The target was a DUF1934 domain-containing protein.

Target sequence: MTRDVLISISGMQIAEDDSNSVEMITAGDYFLKNGNHYILYDEIQEDTGGVTRNTIKIRQSGLDIIKRGTSSVHMTFEKDKKNMSCYATPFGELMIGISTKDILIDEEEDRLKVRVAYSLDINYQHVSECNIVLDIHSKATADFRLLN

Starting minibinder: GKKIVKIIYNMFKKIKDKKGDKEKDYLFIVKFGGKVYFYLMTKDGKVEELAVIDAKDIEAAKEYKEEMKKEKKDVVVIELDLSDLI

All the structures and binding changes that follow came from computer predictions, and none was measured at the bench.

## Mutant 1: I58Y/I86L

I58Y/I86L was predicted to leave binding about where it was. In the binder's second helix, position 58 traded a faint contact with target Glu46 for one with Asp47. At the binder's C terminus, leucine rested against target Gly11 and Val22, just as isoleucine had. The starting design remained the parent sequence, the one on which the next mutant was built.

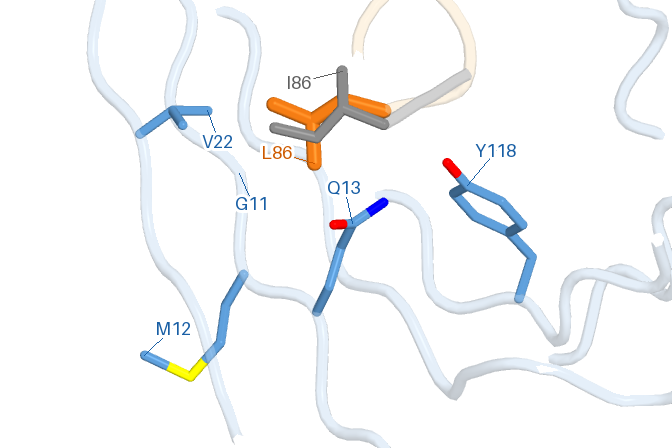
I86L, with the old side chain in gray, the new one in orange, and target residues including Gly11 and Val22 in blue. Each close-up shows one of several predicted models, with close polar atoms joined by dashes; the text follows the consensus of the predictions, so the two can differ.

## Mutant 2: K62F

K62F made no appreciable difference to predicted binding. The lysine, also in the second helix, had only grazed target Asp47, and the aromatic ring found no lasting partner.

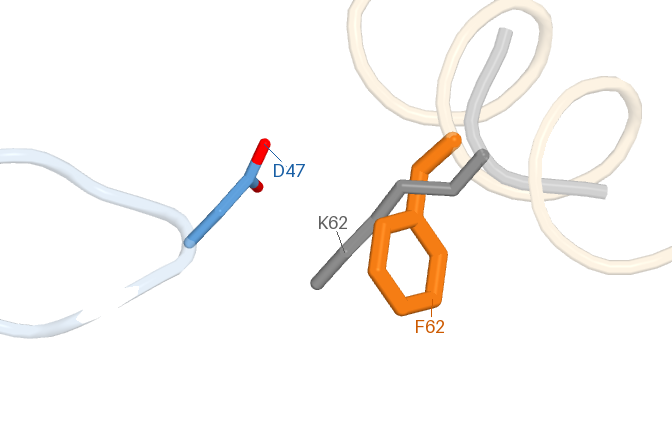
K62F beside target Asp47.

## Mutant 3: K3R/K14R

With K3R/K14R, predicted binding held steady. In the binder's first helix, Arg3 formed a salt bridge with target Glu16 and kept the hydrogen bond to the backbone of His126, but lost the packing against Val127. Binder Arg14 stayed at the fringe, while its neighbor Ile15 settled against target Phe91. So even with a new salt bridge, the pair was not retained.

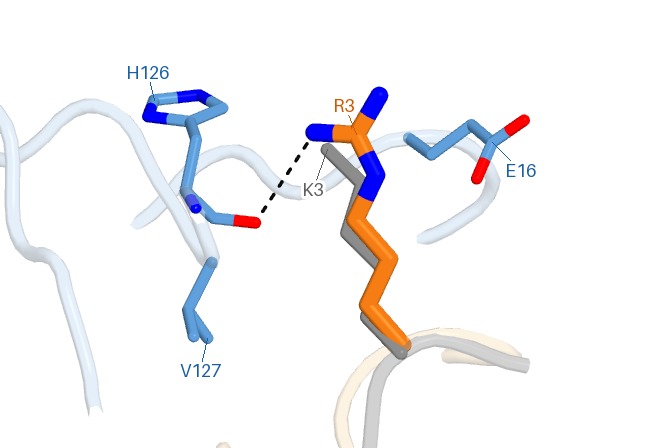
K3R with target Glu16, His126 and Val127.

## Mutant 4: K14R/G33I

K14R/G33I was predicted neither to strengthen nor to weaken binding. This time binder Arg14 hydrogen-bonded to the backbone of target Glu93. In a binder loop, Ile33 skimmed more of the target than glycine had, including Asp18 and Val127, without packing firmly anywhere. The parent sequence stayed the same.

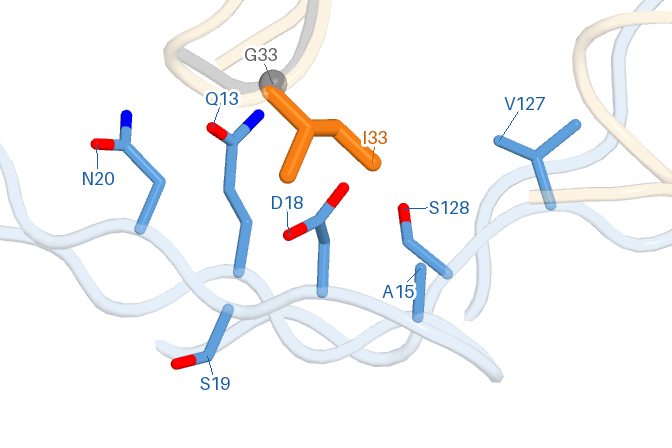
G33I among target residues including Gln13, Asp18, Asn20 and Val127.

## Mutant 5: F32Y

F32Y was predicted to weaken binding and was dropped. Phe32, on the binder's first strand, had nestled against target Gln13, Leu120 and Val127. Why might a hydroxyl matter? In a largely nonpolar patch, it may have lacked room or a hydrogen-bond partner. That remained an inference, because the mutant could not be placed reliably on the target.

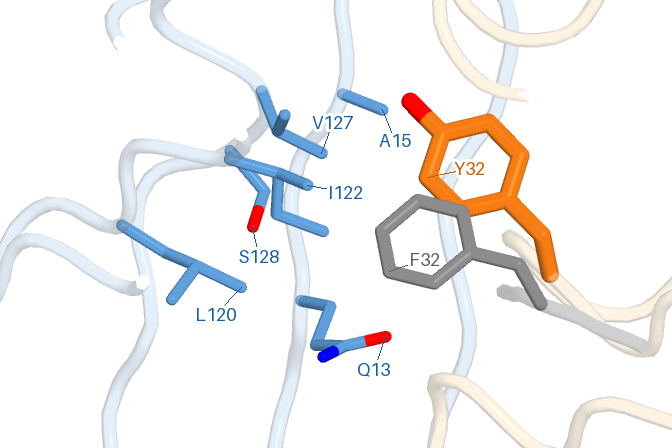
F32Y near target Gln13, Leu120 and Val127.

## Mutant 6: N10L/L85T

N10L/L85T was predicted to weaken binding greatly, and it too was discarded. Asn10, in the binder's first helix, had only brushed target Gln125, whereas Leu85, in its C-terminal loop, had packed against target Tyr87, Ile96 and Ile122. A small polar threonine plausibly suited that hydrophobic surface poorly. But the mutant's binding geometry was uncertain, and the effects of the two substitutions could not be separated.

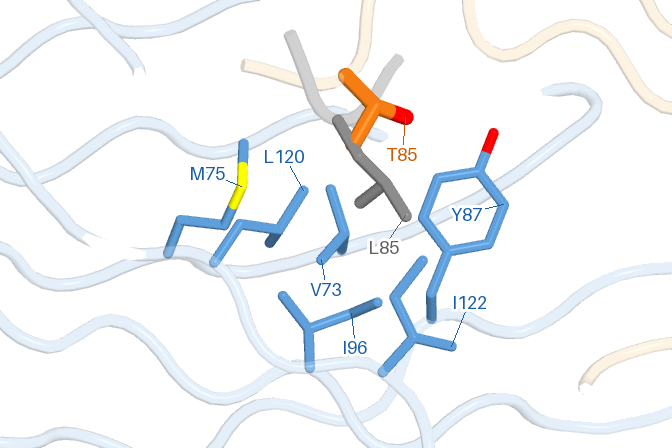
L85T with nearby target residues including Tyr87, Ile96 and Ile122.

## Mutant 7: K72Y

Predicted binding was essentially unchanged by K72Y. Neither side chain at this binder loop position kept in touch with the target, and the parent sequence stood.

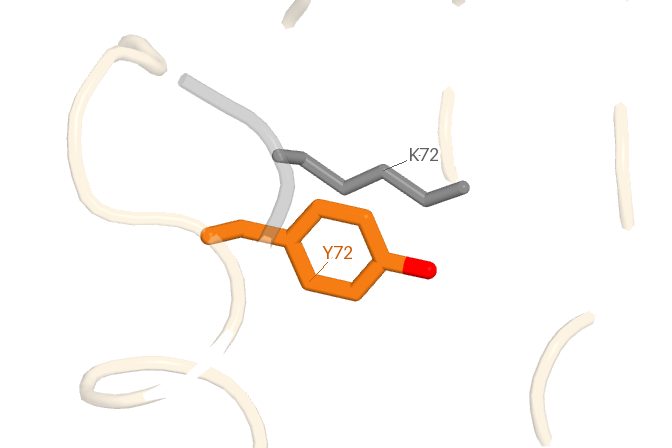
K72Y, with no target residue near enough to show.

## Mutant 8: I78L/L85A

I78L/L85A was predicted to bind about as well as the parent sequence and was not kept. On the binder's fourth strand, Leu78 preserved the contact with target Phe91. Binder Ala85 lost target Ile96 and Ile122 and lay against Lys67 and Tyr87.

The binder also shifted. Its Ile7 and Ile15 gained packing against target Gln125 and Phe91, respectively, and its Gly33 backbone hydrogen-bonded to target Asn20, while its Asp84 let go of target Tyr87. That rearrangement may have compensated for the smaller side chain.

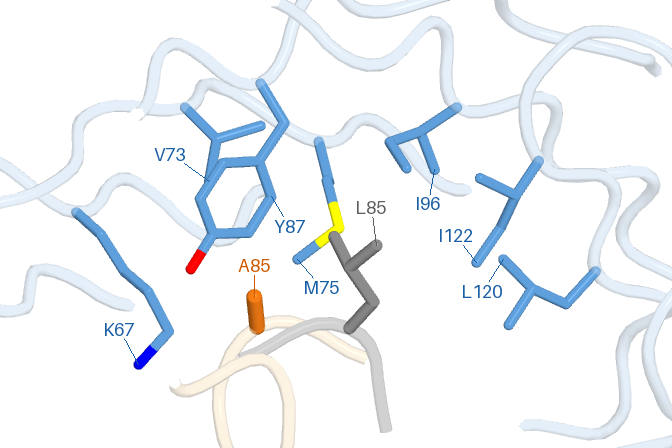
L85A amid target residues including Lys67, Tyr87, Ile96 and Ile122.

## Mutant 9: I15V/K62R

For I15V/K62R, the prediction showed no real change in binding. Binder Val15 sat against target Phe91, which isoleucine had only skimmed, and binder Arg62 made glancing contact with target Glu46 and Asp47. Despite the opposite charges, no salt bridge appeared. Neither substitution went forward.

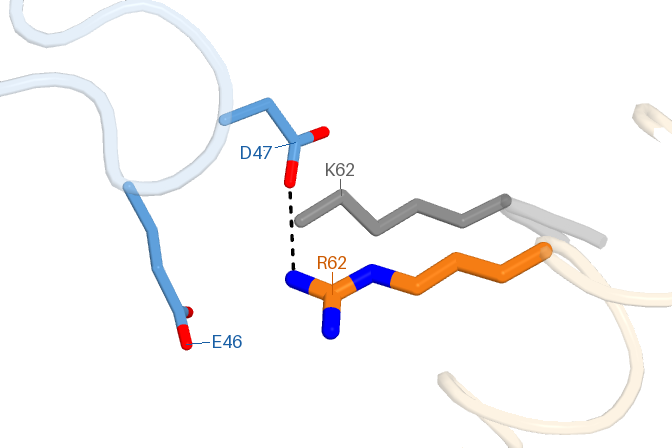
K62R next to target Glu46 and Asp47.

## Mutant 10: V47I/D84P

V47I/D84P had little predicted effect on binding and was set aside. Position 47, on the binder's third strand, made no sustained target contact either way. In the binder's tail, Pro84 still packed against target Lys67 and Tyr87. It removed a negative charge near target Glu43 but gave up the hydrogen bond to Tyr87, while binder Asp81 gained one to target Gln45. Those gains and losses may have canceled out.

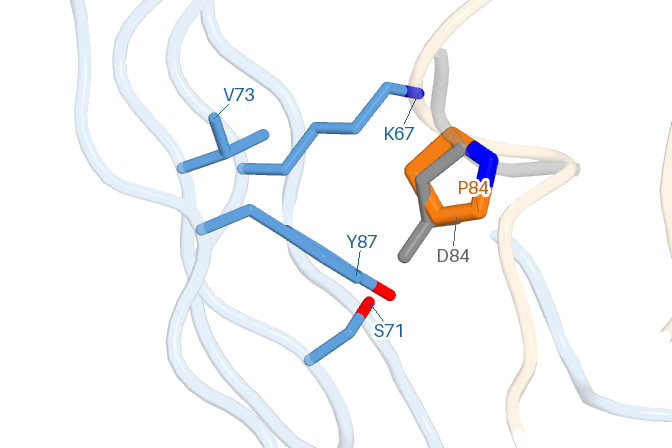
D84P with target Lys67, Ser71, Val73 and Tyr87.

## Mutant 11: K56V

K56V left predicted binding much the same. This binder loop lysine had only a marginal contact with target Ser21, and valine lost it at no evident cost. The starting design was still the parent sequence.

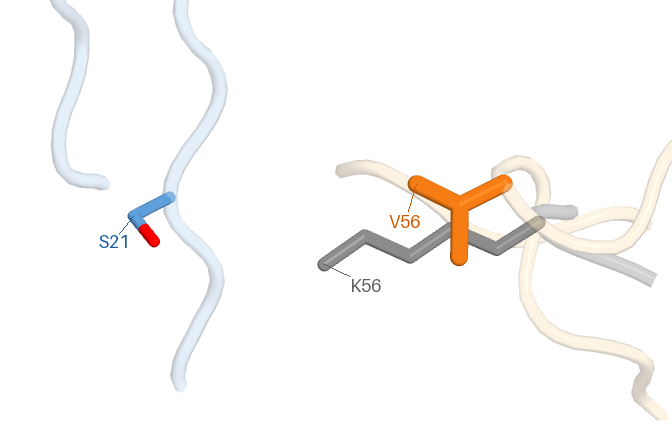
K56V near target Ser21.

## Mutant 12: F32L/I86Q

F32L/I86Q was predicted to strengthen binding, and it became the parent sequence. Binder Leu32 kept target Val127 but gave up Gln13 and Leu120. Binder Gln86 took up those very residues, leaving isoleucine's old site at target Gly11 and Val22, and added a hydrogen bond to target Ser128.

Perhaps the smaller leucine made room for glutamine, which can pack with its stem while bonding through its amide. Neither substitution was tried alone, so the credit belonged to the pair.

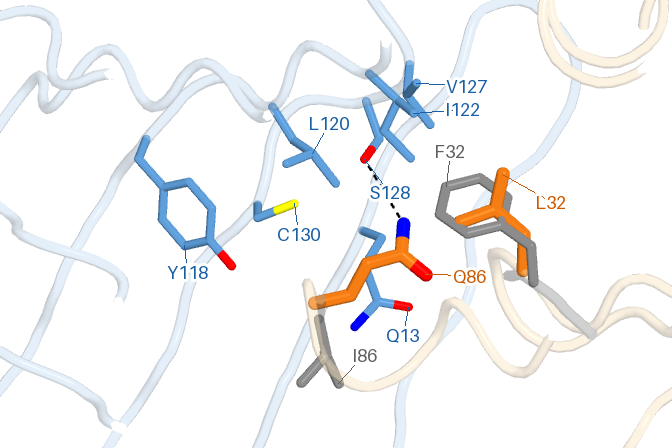
F32L/I86Q with target residues including Gln13, Leu120, Val127 and Ser128.

## Mutant 13: K56R/L85A

K56R/L85A was predicted to weaken binding sharply and was rejected. No dependable bound structure emerged, so the clues lay in the parent sequence. There, binder Lys56 hardly reached target Ser21, but binder Leu85 packed against target Val73, Tyr87, Ile96, Leu120 and Ile122, and its backbone hydrogen-bonded to Tyr118.

Why had alanine been tolerated in mutant 8? It had come with a different partner substitution, in an earlier parent sequence, and the binder had shifted. Leu85 was now more extensively engaged and probably harder to spare, though a contribution from K56R could not be excluded.

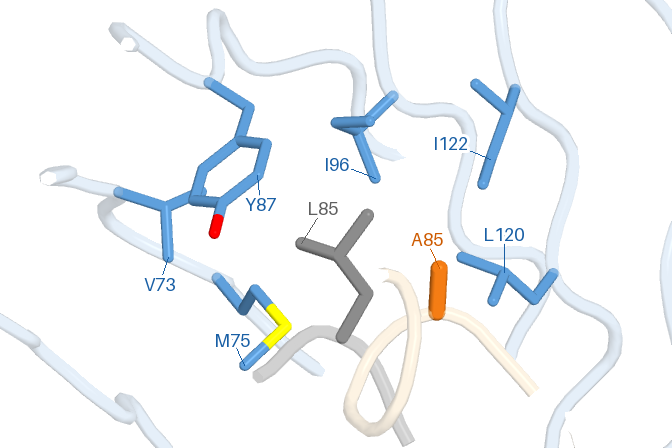
L85A overlaid on the parent's pose, with target residues including Val73, Tyr87, Ile96, Leu120 and Ile122.

## Mutant 14: G1S

G1S, at the binder's N terminus, was predicted to strengthen binding and was carried forward. Glycine's backbone had hydrogen-bonded to target Asp17, yet serine held no persistent target contact. Elsewhere, binder Leu82 gained packing against target Ile122. These contacts did not clearly explain the gain.

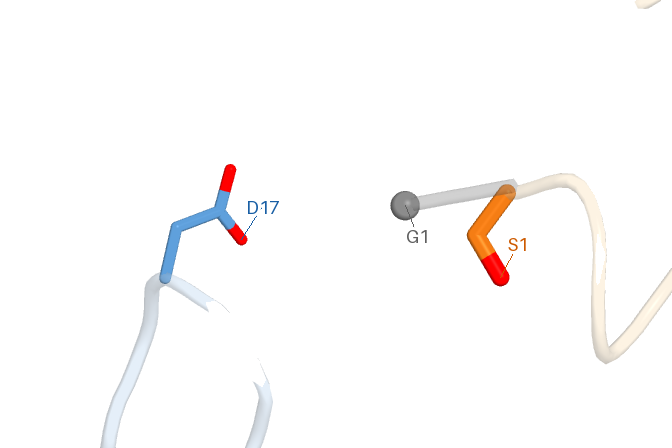
G1S alongside target Asp17.

## Mutant 15: M11L/I78M

Binding was predicted to weaken with M11L/I78M, so the parent sequence was kept. In the binder's first helix, Met11 had spanned target Phe91, Gly92 and Leu94, but leucine no longer reached Phe91. Binder Met78 still met that ring, while binder Leu82 lost target Ile122.

There were gains too, between binder Lys14 and the backbone of target Glu93, and between binder Ile15 and target Phe91, but they evidently fell short. Methionine's flexible length may have suited position 11 better than a branched leucine, although either substitution could have been responsible.

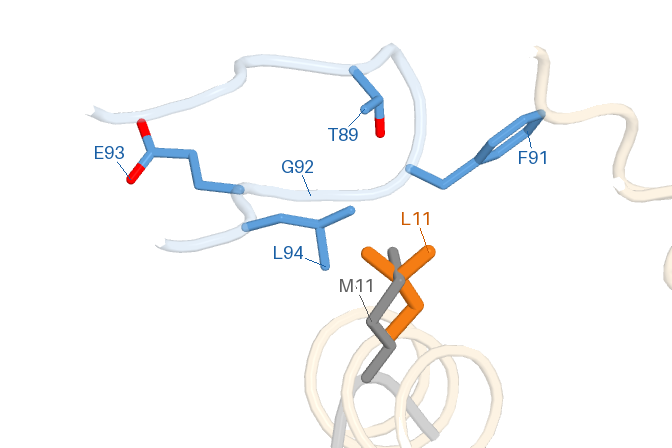
M11L facing target residues including Phe91, Gly92 and Leu94.

## Mutant 16: K14Q/D81N

K14Q/D81N was predicted to strengthen binding, and both substitutions were adopted. Where binder Lys14 had lacked a stable partner, Gln14 lay against target Gly92 and hydrogen-bonded to the backbone of Glu93. Along the same helix, Ile7 picked up target Leu94, and Ile15 target Phe91.

On the binder's fourth strand, Asn81 kept the backbone hydrogen bond to target Tyr87 while shedding a negative charge. Closer helix packing could have helped, as could less repulsion from the target's acidic residues, but the pair did not reveal which mattered.

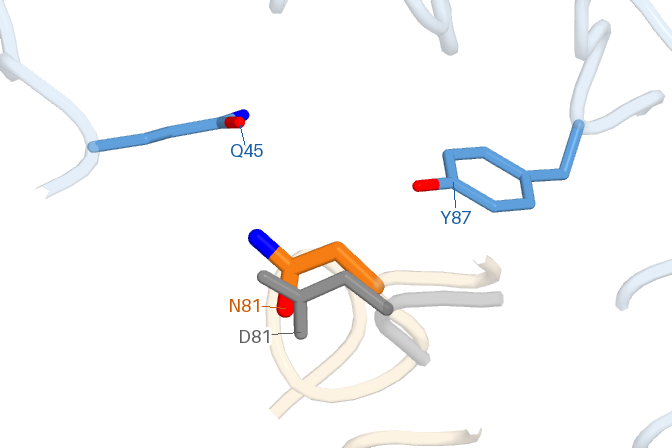
D81N with target Gln45 and Tyr87.

## What the predictions favored

The best design was mutant 16, which carried G1S/K14Q/F32L/D81N/I86Q and was predicted to bind far more strongly than the starting design, with a confidently modeled interface.

Final sequence: SKKIVKIIYNMFKQIKDKKGDKEKDYLFIVKLGGKVYFYLMTKDGKVEELAVIDAKDIEAAKEYKEEMKKEKKDVVVIELNLSDLQ

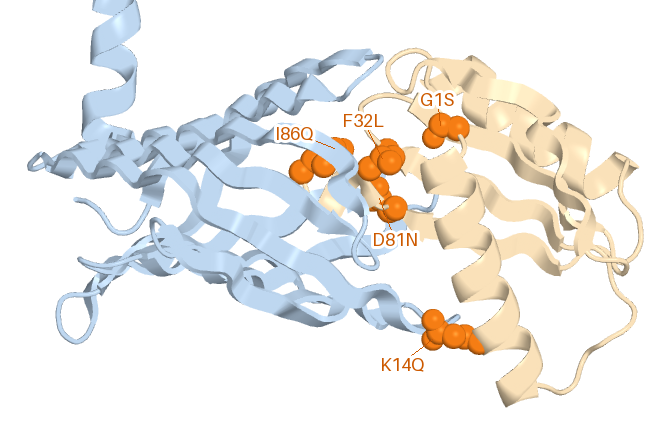
The final complex, with the target in pale blue, the binder in pale orange, and side chains that differ from the start as orange spheres.

So what did this target want? First, the predictions favored hydrophobic side chains on its nonpolar surfaces. Binder Leu85 occupied the patch around target Tyr87, Ile96 and Leu120, and binder Leu32 covered target Val127. The binder's Ile7, Met11, Ile15, Ile78, Leu80 and Leu82 lined the target stretch from Tyr87 to Leu94.

Second, they favored neutral amides beside that packing, with glutamine at binder position 86 paired with Leu32, and glutamine at 14 paired with Asn81. Serine was preferred at position 1, for unclear reasons. Binder Lys35 also formed a salt bridge with target Asp18, though its importance was never tested.

Changes at binder positions 56, 58, 62 and 72 brought no predicted gain, and an extra salt bridge or hydrogen bond did not guarantee one. The predictions argued against tyrosine at binder position 32, against the M11L/I78M pair and, with the caution due to paired substitutions, against making Leu85 polar or shrinking it once it was extensively packed.